# Heavy and light chain mutations on an antibody against a DUF1905 domain

The binder covers a largely hydrophobic face of its target, a DUF1905 domain-containing protein from an unclassified member of the Armatimonadota. Aromatic and aliphatic side chains from several strands make up much of that face. Beside them lies a loop where a tyrosine, a glycine and a tryptophan sit in a row, and lysines add positive charge. The binder is an antibody Fv, one heavy and one light variable domain. All structures and binding outcomes described here were computed, and none was measured in a laboratory.

Target sequence: MEIPFEAVAFEWRGPAPFLFARLPEEAAAQVRAVARELSYGWGCITCTVTVGDTTVKTSLMPKDGGYLVPLKVDLQRAENLTVDSVVVGTVRLGSG

Starting design, heavy and light chains: VH: EVQLVESGGGLVQPGGSLRLSCAASGFIFIVSEMHWVRQAPGKGLEWVASIFALLDSTSYADSVKGRFTISADTSKNTAYLQMNSLRAEDTAVYYCARLTVFDEYSDDLLRIYWGQGTLVTVSS VL: DIQMTQSPSSLSASVGDRVTITCRASQSIRDYLAWYQQKPGKAPKLLIYSASTLDSGVPSRFSGSRSGTDFTLTISSLQPEDFATYYCQQNYSPPWTFGQGTKVEIK

Modelled complex:
């Protein structure tokens, strides 16, 4: 299942700051439709994320009724993502 | 490199209290599933409690509910297990474990990391 | 709660034997299963995670597989250092649950 999205990268502030993108509601609704089948733990969902030419494995993290996409350092560097970057990507759900 | 270091074990009398610590490094703590697992002498492994700090979520084994509290200090990358009303059957090696739901640098999801354990002995 | 039924409880085998240990989950856990080796006095050592992914530094004689809710750990050619107790563990949802263990003894 592939879900396109566009979102703005933001920094999670804390002792180890890190970049996230929040799925827009249209993408989040598609994830919620399959979340019962695909979720593990407290509702995380394993996925791959493709931005530009770079694909990485990660987990969608449920927060405040939506989903956060943590942006790996390798993805950030390969696609030049920083705070406030517009992230245009695709989430692929399931183990494969 | 992921490291988990447990501390705070020791000898305590029944009815007493003890607080275990799990100092973590090498990963983003707030987006990690942190767990306590124990093993009584000569017995199998028993999950005790878990916390996911980003989600403000905790869960406990029935055998410890109401007596143990898991918590986290994300500013110190440390998980805690507060153990109250201790009983002889709580005697065990307590392990801290991390389930990888996200890794900043690798694709190695679902790998589990374990500390070396800390012994808790509850005896008169 | 998800029950993990591990079999056998113990086995004896000779060096060079093929050893198979199984776990059955009481419901679907997809691929969220790990295998551990534990020797006396030591912490559990991760062998396999995600049902079939071999952990770094683990010998290739170890492998894991899944068929539905049935999971198998295989040691293709048992070595003297492989005598230990083996545990399966689901990490699909809390509470984490473990199989009761399989003690592997060398004849």
């Amino acid at each position: 299942m592939e879900i396109p999205f566009e979102a703005v990268a933001f920094e999670w502030r804390g002792p180890a700051p890190f970049l996230f993108a929040r799925l827009p509601e249209e993408a989040a609704a598609q994830v919620r439709a399959v979340a019962r089948e695909l979720s593990y733990g407290w509702g995380c969902i394993t996925c791959t994320v493709t931005v530009g030419d770079t694909t990485v494995k990660t987990s969608l993290m449920p927060k405040d009724g939506g989903y956060l996409v943590p942006l790996k350092v390798d993805l950030q560097r390969a696609e030049n993502l920083t705070v406030d970057s517009v992230v245009v990507g695709t989430v692929r759900l399931g183990s494969g | 490199e992921v490291q988990l270091v447990e501390s705070g074990g020791g000898l305590v009398q029944p009815g007493g209290s003890l607080r275990l610590s799990c100092a973590a490094s090498g990963f983003i703590f707030i987006v990690s599933e942190m767990h306590w697992v124990r093993q009584a002498p000569g017995k199998g492994l028993e999950w005790v409690a878990s916390i996911f700090a980003l989600l403000d979520s905790t869960s406990y084994a029935d055998s410890v509910k109401g007596r143990f509290t898991i918590s986290a200090d994300t500013s110190k990358n440390t998980a805690y297990l507060q153990m109250n009303s201790l009983r002889a059957e709580d005697t065990a090696v307590y392990y801290c474990a991390r389930l990888t739901v996200f890794d900043e640098y690798s694709d190695d999801l679902l790998r589990i990391y374990w500390g070396q354990g800390t012994l808790v002995t509850v005896s008169s | 709660d998800i029950q993990m039924t591990q079999s056998p409880s113990s086995l004896s085998a000779s060096v060079g034997d093929r050893v198979t240990i199984t776990c059955r989950a009481s419901q679907s856990i997809r691929d969220y299963l790990a295998w551990y080796q534990q020797k006396p006095g030591k912490a559990p050592k991760l062998l396999i995670y995600s049902a079939s992914t071999l952990d770094s530094g683990v010998p290739s004689r170890f492998s894991g597989s899944r068929s539905g809710t049935d999971f198998t750990l295989t040691i293709s050619s048992l070595q003297p250092e492989d005598f230990a107790t083996y545990y399966c563990q689901q990490n699909y949802s809390p509470p984490w649950t473990f199989g009761q263990g399989t003690k592997v003894e060398i004849k």

Residues are numbered sequentially along each chain as shown, not by an antibody numbering scheme.

In the starting model, the first heavy loop put Ile28, Ile30 and Val31 against target Phe18, Trp12, Phe20 and Met61. The second heavy loop surrounded target Trp42 with Ser50, Phe52, Ser57 and Ser59, while Leu54 reached Trp12 and Met61. The long third heavy loop ran from target Tyr40 to Phe18, Pro70 and Lys72. The light chain held the target's loop through Arg30, Tyr32, Tyr92 and Pro94. Each variant below was built on the working design, meaning the best one so far, and was compared with it.

1. The first variant carried two mutations in the third heavy loop, aspartate 107 to leucine and leucine 110 to valine. It ranked far worse, so the starting design remained the working design. Asp107 had paired its negative charge with target Lys72 and hydrogen-bonded to the backbone of Lys57, while Leu110 had rested against target Tyr40. The model of the variant could not place the complex with confidence, so its new contacts can't be read. Leucine has no charge to offer a lysine, which may have contributed, but the two mutations were not separated.

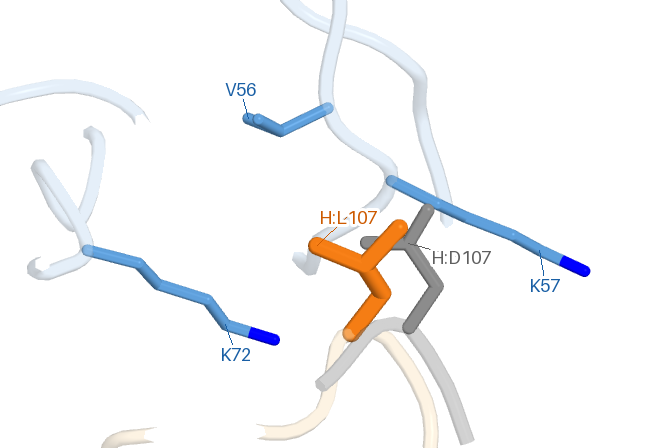
Heavy aspartate 107 to leucine, with the old side chain in gray, the new one in orange and target residues Val56, Lys57 and Lys72 in blue. These views use one predicted model apiece and draw its polar contacts as dashes; the text goes by what most predictions agree on, which may be fewer bonds.

2. The next variant had a single mutation in the second heavy loop, aspartate 56 to glutamate. It ranked about level with the working design, which was kept. Asp56 made only slight contact with target Lys63, and Glu56 did the same. The two side chains carry the same charge and differ by one carbon in length, so a small effect is unsurprising. Elsewhere, heavy Leu109 picked up a contact with target Thr46, without a visible gain in rank.

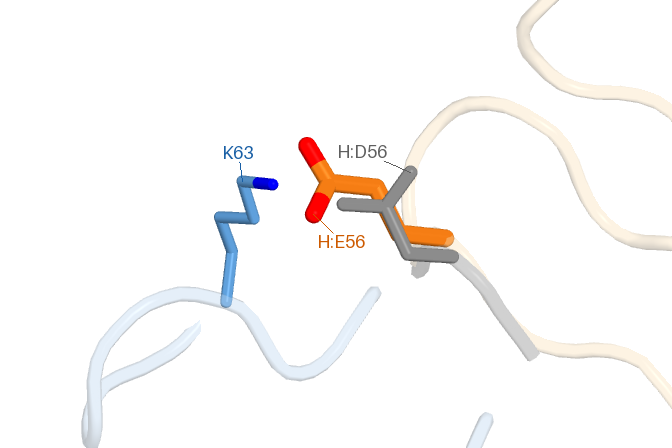
Heavy aspartate 56 to glutamate, beside target residue Lys63.

3. Here tyrosine 105 to aspartate was combined with leucine 110 to isoleucine, both in the third heavy loop. Predicted affinity was lower, and the working design stayed unchanged. Tyr105 had leaned on target Val73, whereas Asp105 made no lasting contact. Ile110 still sat against target Tyr40. Nearby, Asp107 lost its salt bridge with Lys72, and Val101 moved its contact from Tyr40 to Met61. Exchanging an aromatic ring for a small charged group beside a valine is a plausible reason for the drop, though the pair was only tested together.

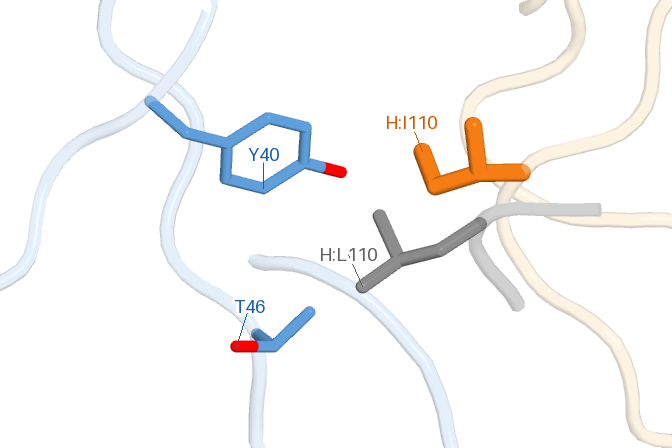
Heavy leucine 110 to isoleucine, with target residues Tyr40 and Thr46.

4. This variant changed one residue of the third heavy loop, leucine 109 to tyrosine. It was far inferior by the score, and the working design was retained. Leu109 had nestled against target Lys57 and Thr58. With tyrosine there, the model no longer gave a trustworthy placement of the complex. The larger, more polar side chain may not have fitted the space leucine filled, and because the mutation stood alone, the loss belongs to this position.

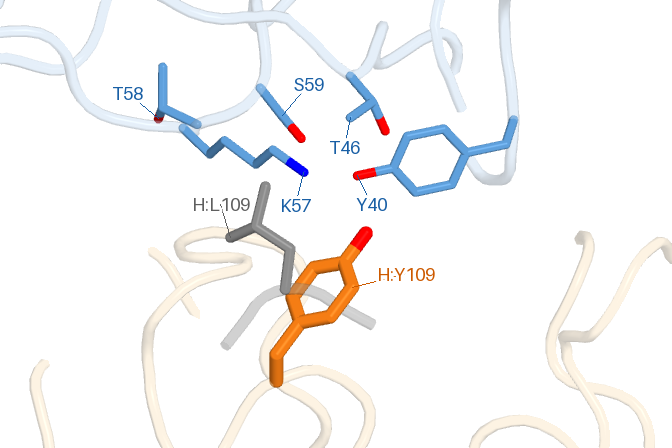
Heavy leucine 109 to tyrosine, with target residues Tyr40, Thr46, Lys57, Thr58 and Ser59.

5. Two mutations on different chains came next: heavy serine 57 to arginine, in the second heavy loop, and light tyrosine 32 to phenylalanine, in the first light loop. Together they were predicted to improve binding, and the variant became the working design. Ser57 had touched target Trp42; Arg57 kept that contact and added a side-chain hydrogen bond to the Trp42 backbone. Phe32 lay against target Tyr40 just as Tyr32 had. Arginine's longer, polar side chain offers a likely reason for the gain, but the share owed to each mutation is unknown.

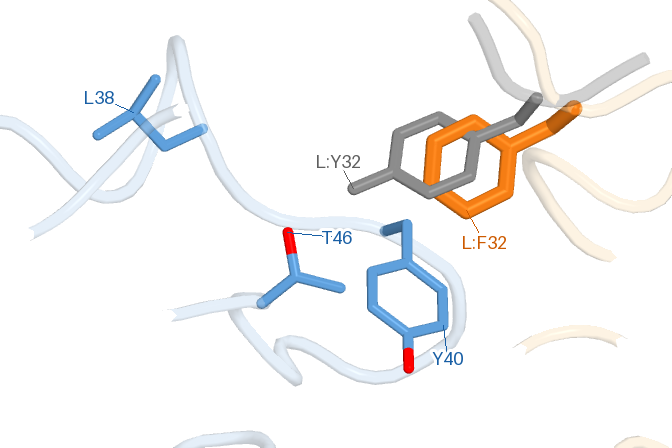
Light tyrosine 32 to phenylalanine, with target residues Leu38, Tyr40 and Thr46.

6. Now leucine 55 in the second heavy loop was mutated to glutamine, alone. The variant ranked worse and was set aside. Leu55 had made a hydrophobic contact with target Pro62; Gln55 instead formed side-chain hydrogen bonds to the backbone of Trp42 and Pro62. Around it, Ser50 lost its contact with Trp42 and Phe52 its contact with Met61. The new polar bonds apparently did not repay those lost contacts in this setting.

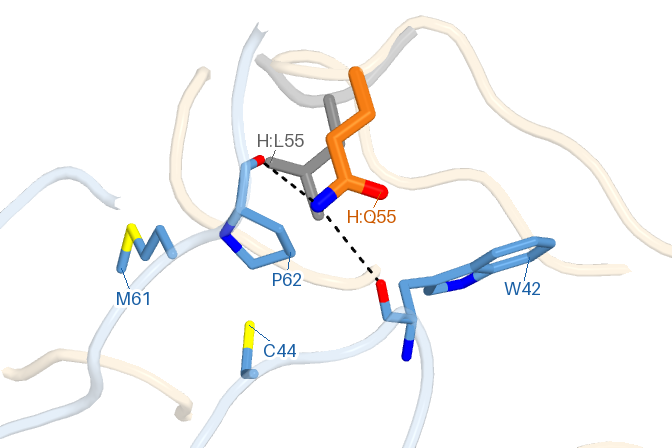
Heavy leucine 55 to glutamine, with target residues Trp42, Cys44, Met61 and Pro62.

7. The same position was changed again, leucine 55 to isoleucine, this time with aspartate 107 to alanine in the third heavy loop. Binding was predicted to be impaired, leaving the working design as it was. Ile55 made only light contact with target Trp42, Pro62 and Lys63. Ala107 grazed Lys57 and Lys72, without the hydrogen bond and salt bridge that Asp107 had supplied. Losing a negative charge next to lysines may have hurt, but the change at 55 could also be responsible.

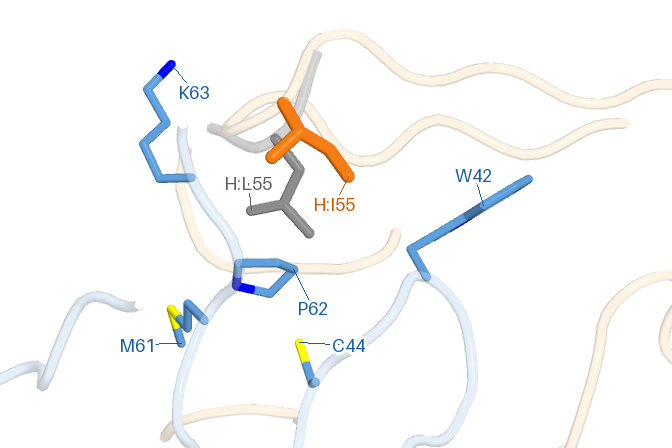
Heavy leucine 55 to isoleucine, with target residues Trp42, Cys44, Met61, Pro62 and Lys63.

8. On the light chain, tyrosine 92 in the third loop was mutated to leucine. This single mutation ranked better and was carried into the working design. Leu92 kept both of the tyrosine's interactions, the side-chain contact with target Tyr40 and the backbone-to-backbone hydrogen bond with Gly41. In addition, light Arg30 gained a hydrogen bond to the Ser39 backbone, and heavy Leu99 settled against Tyr40. A smaller, fully hydrophobic side chain may suit this spot beside Tyr40.

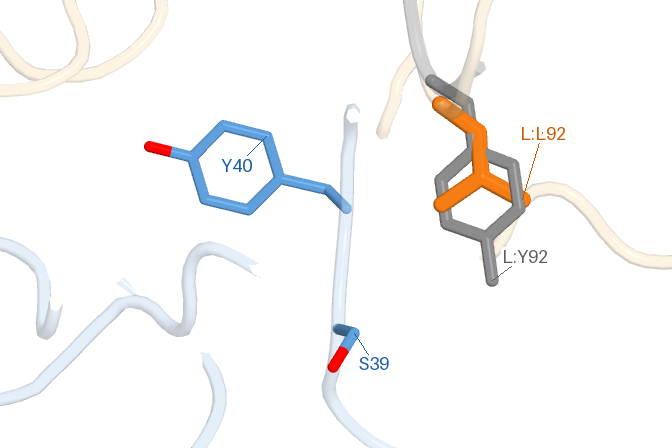
Light tyrosine 92 to leucine, with target residues Ser39 and Tyr40.

9. Three mutations arrived together: heavy glutamate 33 to leucine, heavy leucine 55 to glutamine, and light proline 95 to glutamate. The variant was superior by the score and became the working design. Glu33, in the first heavy loop, had sat against target Trp42, and Leu33 did too. Gln55 again hydrogen-bonded to the backbone of Trp42 and Pro62, while position 95 made no steady contact before or after. Glutamine 55 alone had ranked worse on an earlier background, so its companions or the altered background must matter. An uncharged leucine against tryptophan is a reasonable candidate, though it was never isolated.

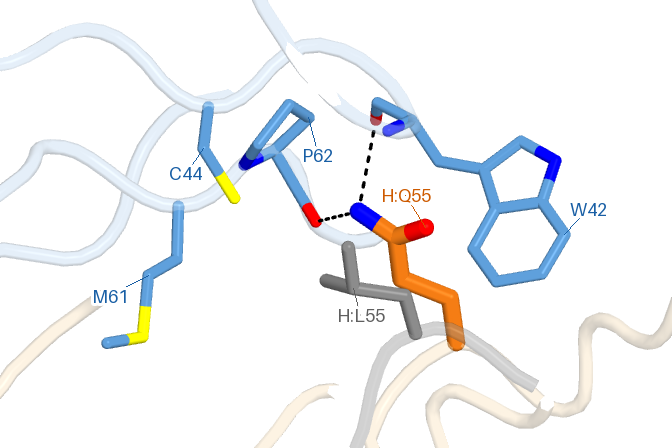
Heavy leucine 55 to glutamine, made alongside two other mutations, with target residues Trp42, Cys44, Met61 and Pro62.

10. Two light-chain mutations followed, arginine 30 to methionine in the first loop and leucine 92 to asparagine in the third. Predicted affinity was lower, and the working design did not change. Arg30 had hydrogen-bonded to the backbone of target Glu37, Leu38 and Ser39; Met30 kept only the contact with Leu38. Asn92 kept the backbone bond with Gly41 but lost touch with Tyr40. Methionine cannot replace arginine's hydrogen bonds, and asparagine is less hydrophobic than leucine, so either change could have contributed.

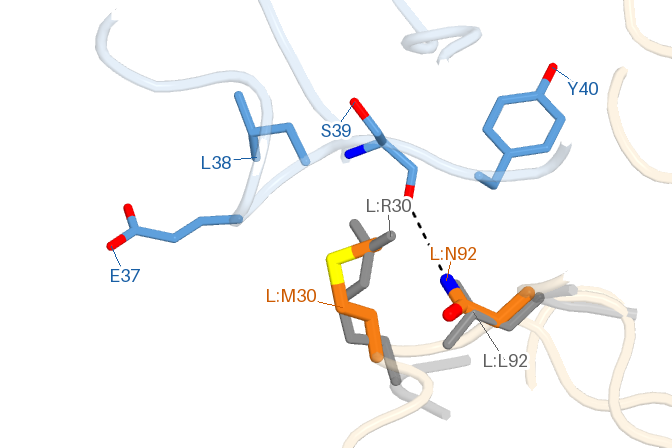
Light arginine 30 to methionine and light leucine 92 to asparagine, with target residues Glu37, Leu38, Ser39 and Tyr40.

11. This variant joined heavy tyrosine 105 to glutamate, heavy aspartate 107 to serine, and light phenylalanine 32 to tyrosine. It came out roughly even with the working design, which was kept. Tyr105 had touched target Lys72 only lightly, and Glu105 made no steady contact. Ser107 stayed against Lys57 but gave up the salt bridge with Lys72. Tyr32 held the same place against Tyr40. A new salt bridge between heavy Asp56 and target Lys63 may have offset part of the loss, but the contacts do not settle the matter.

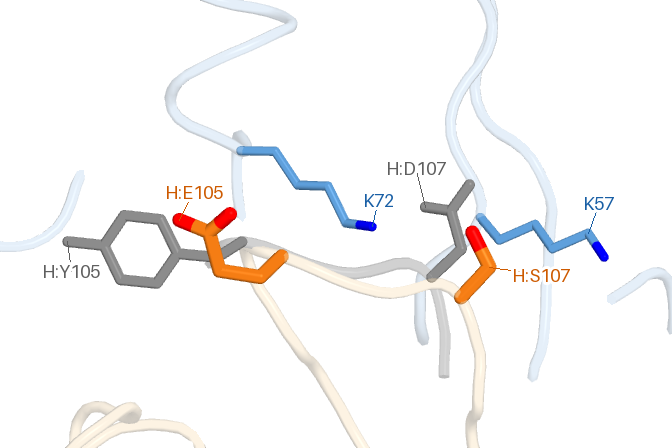
Heavy tyrosine 105 to glutamate and heavy aspartate 107 to serine, with target residues Lys57 and Lys72.

12. Next came heavy aspartate 103 to leucine, in the third heavy loop, with light arginine 30 to proline. The pair ranked far worse, and neither mutation was kept. Leu103 actually gained a backbone hydrogen bond to target Lys72. Pro30, by contrast, lost every steady contact that Arg30 had made with Glu37, Leu38 and Ser39. Proline has no polar side-chain group to replace arginine's, which makes position 30 the likelier source of the damage, though not a proven one.

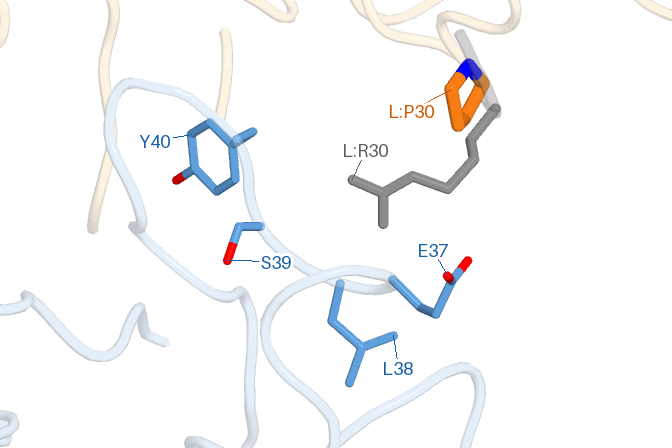
Light arginine 30 to proline, with target residues Glu37, Leu38, Ser39 and Tyr40.

13. Heavy arginine 57 to phenylalanine was paired with light phenylalanine 32 to alanine. The variant was inferior by the score, so the working design stood. Phe57 remained against target Trp42, and Ala32 still touched Tyr40. However, heavy Leu99 and Val101 both came away from Tyr40, and Gln55 lost its hydrogen bond to the Trp42 backbone. Alanine is much smaller than phenylalanine and may have left Tyr40 poorly covered, but the effect of the arginine change cannot be separated.

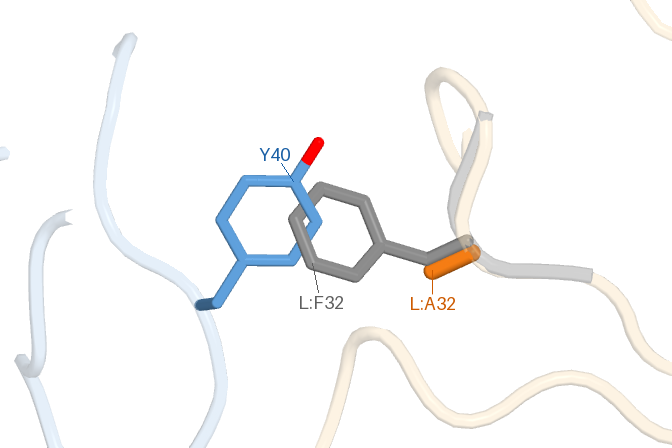
Light phenylalanine 32 to alanine, with target residue Tyr40.

14. Two histidines entered the third heavy loop, through phenylalanine 102 to histidine and leucine 110 to histidine. Binding was predicted to improve, and this variant became the working design. His102 kept the contacts of Phe102 with target Phe18, Met61, Pro70 and Lys72, and added a hydrogen bond to Thr58. His110 stayed against Tyr40, reached Thr46, and hydrogen-bonded to both. Histidine is aromatic as well as polar, which may explain how contact was kept while hydrogen bonds were gained. The two were not tested apart.

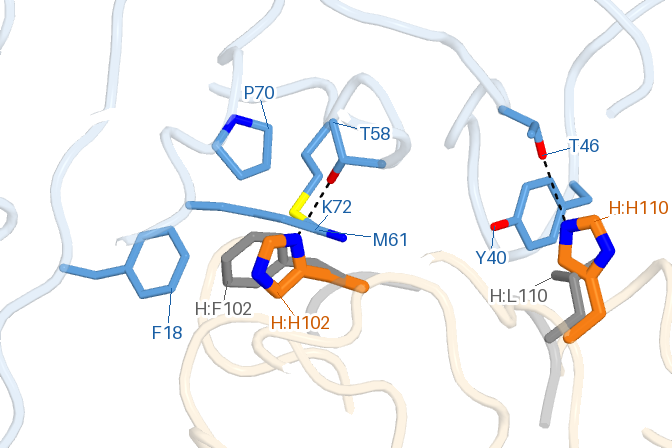
Heavy phenylalanine 102 to histidine and heavy leucine 110 to histidine, with target residues Phe18, Tyr40, Thr46, Thr58, Met61, Pro70 and Lys72.

15. The last variant combined heavy isoleucine 30 to leucine, in the first heavy loop, with light leucine 92 to tyrosine. It ranked about the same, and the working design was left alone. Leu30 kept the contact with target Trp12 and added Phe20. Tyr92 made the same two interactions as Leu92, with Tyr40 and Gly41. Leucine and isoleucine are close in size and polarity, in keeping with a small net effect.

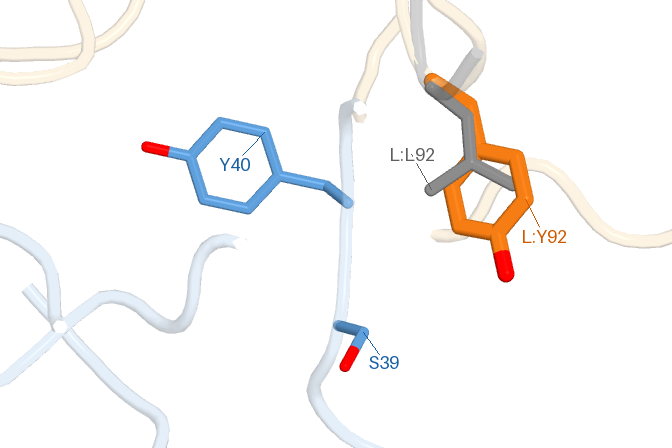
Light leucine 92 to tyrosine, with target residues Ser39 and Tyr40.

The best design overall was therefore the variant with the two histidines, built on the earlier accepted mutations. It ranked far better than the starting design.

Final design, heavy and light chains: VH: EVQLVESGGGLVQPGGSLRLSCAASGFIFIVSLMHWVRQAPGKGLEWVASIFALQDRTSYADSVKGRFTISADTSKNTAYLQMNSLRAEDTAVYYCARLTVHDEYSDDLHRIYWGQGTLVTVSS VL: DIQMTQSPSSLSASVGDRVTITCRASQSIRDFLAWYQQKPGKAPKLLIYSASTLDSGVPSRFSGSRSGTDFTLTISSLQPEDFATYYCQQNLSPEWTFGQGTKVEIK

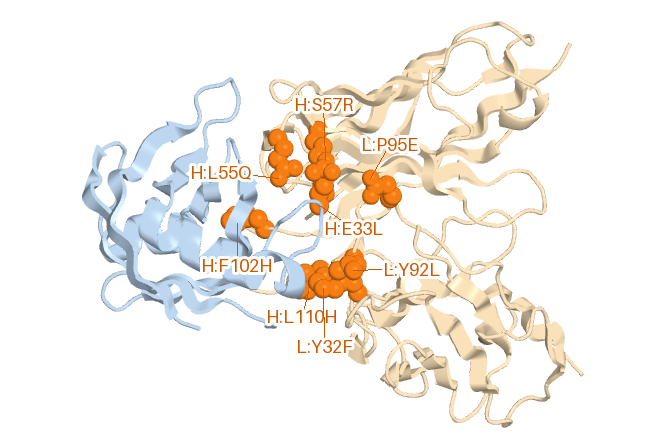
The whole final complex, with the target in pale blue, the binder in pale orange and the side chains that differ from the start as orange spheres.

What does this target want from a binder? The predictions favor hydrophobic side chains from the first two heavy loops over Trp12, Phe18, Phe20 and Met61, a role filled by Ile28, Ile30, Val31 and Leu54. Around Trp42, they favor an uncharged leucine at heavy 33 and arginine at heavy 57, though both were accepted only alongside other mutations. Heavy 55 depends on context: glutamine ranked worse alone, yet belonged to a better combination later.

In the third heavy loop, leucine at 109 is the clearest requirement, since tyrosine there was strongly disfavored. Histidines at 102 and 110 were favored as a pair, adding hydrogen bonds to Thr58, Tyr40 and Thr46. Aspartate at 107 suits the nearby lysines, and the variants with leucine or alanine there fell behind, but one with serine held level, so the charge looks helpful rather than essential.

On the light chain, arginine at 30 is worth keeping for its hydrogen bonds to the target backbone; both variants that replaced it lost ground, each with a second mutation present. Position 32 favors an aromatic ring against Tyr40, with phenylalanine and tyrosine hard to tell apart. At 92, leucine beat tyrosine when tested alone, though a later return to tyrosine, made with another mutation, cost little.

The predictions advise against bulk at heavy 109, and more tentatively against losing arginine at light 30 or shrinking the ring at light 32. They also suggest judging a new hydrogen bond by what its neighbors lose in exchange.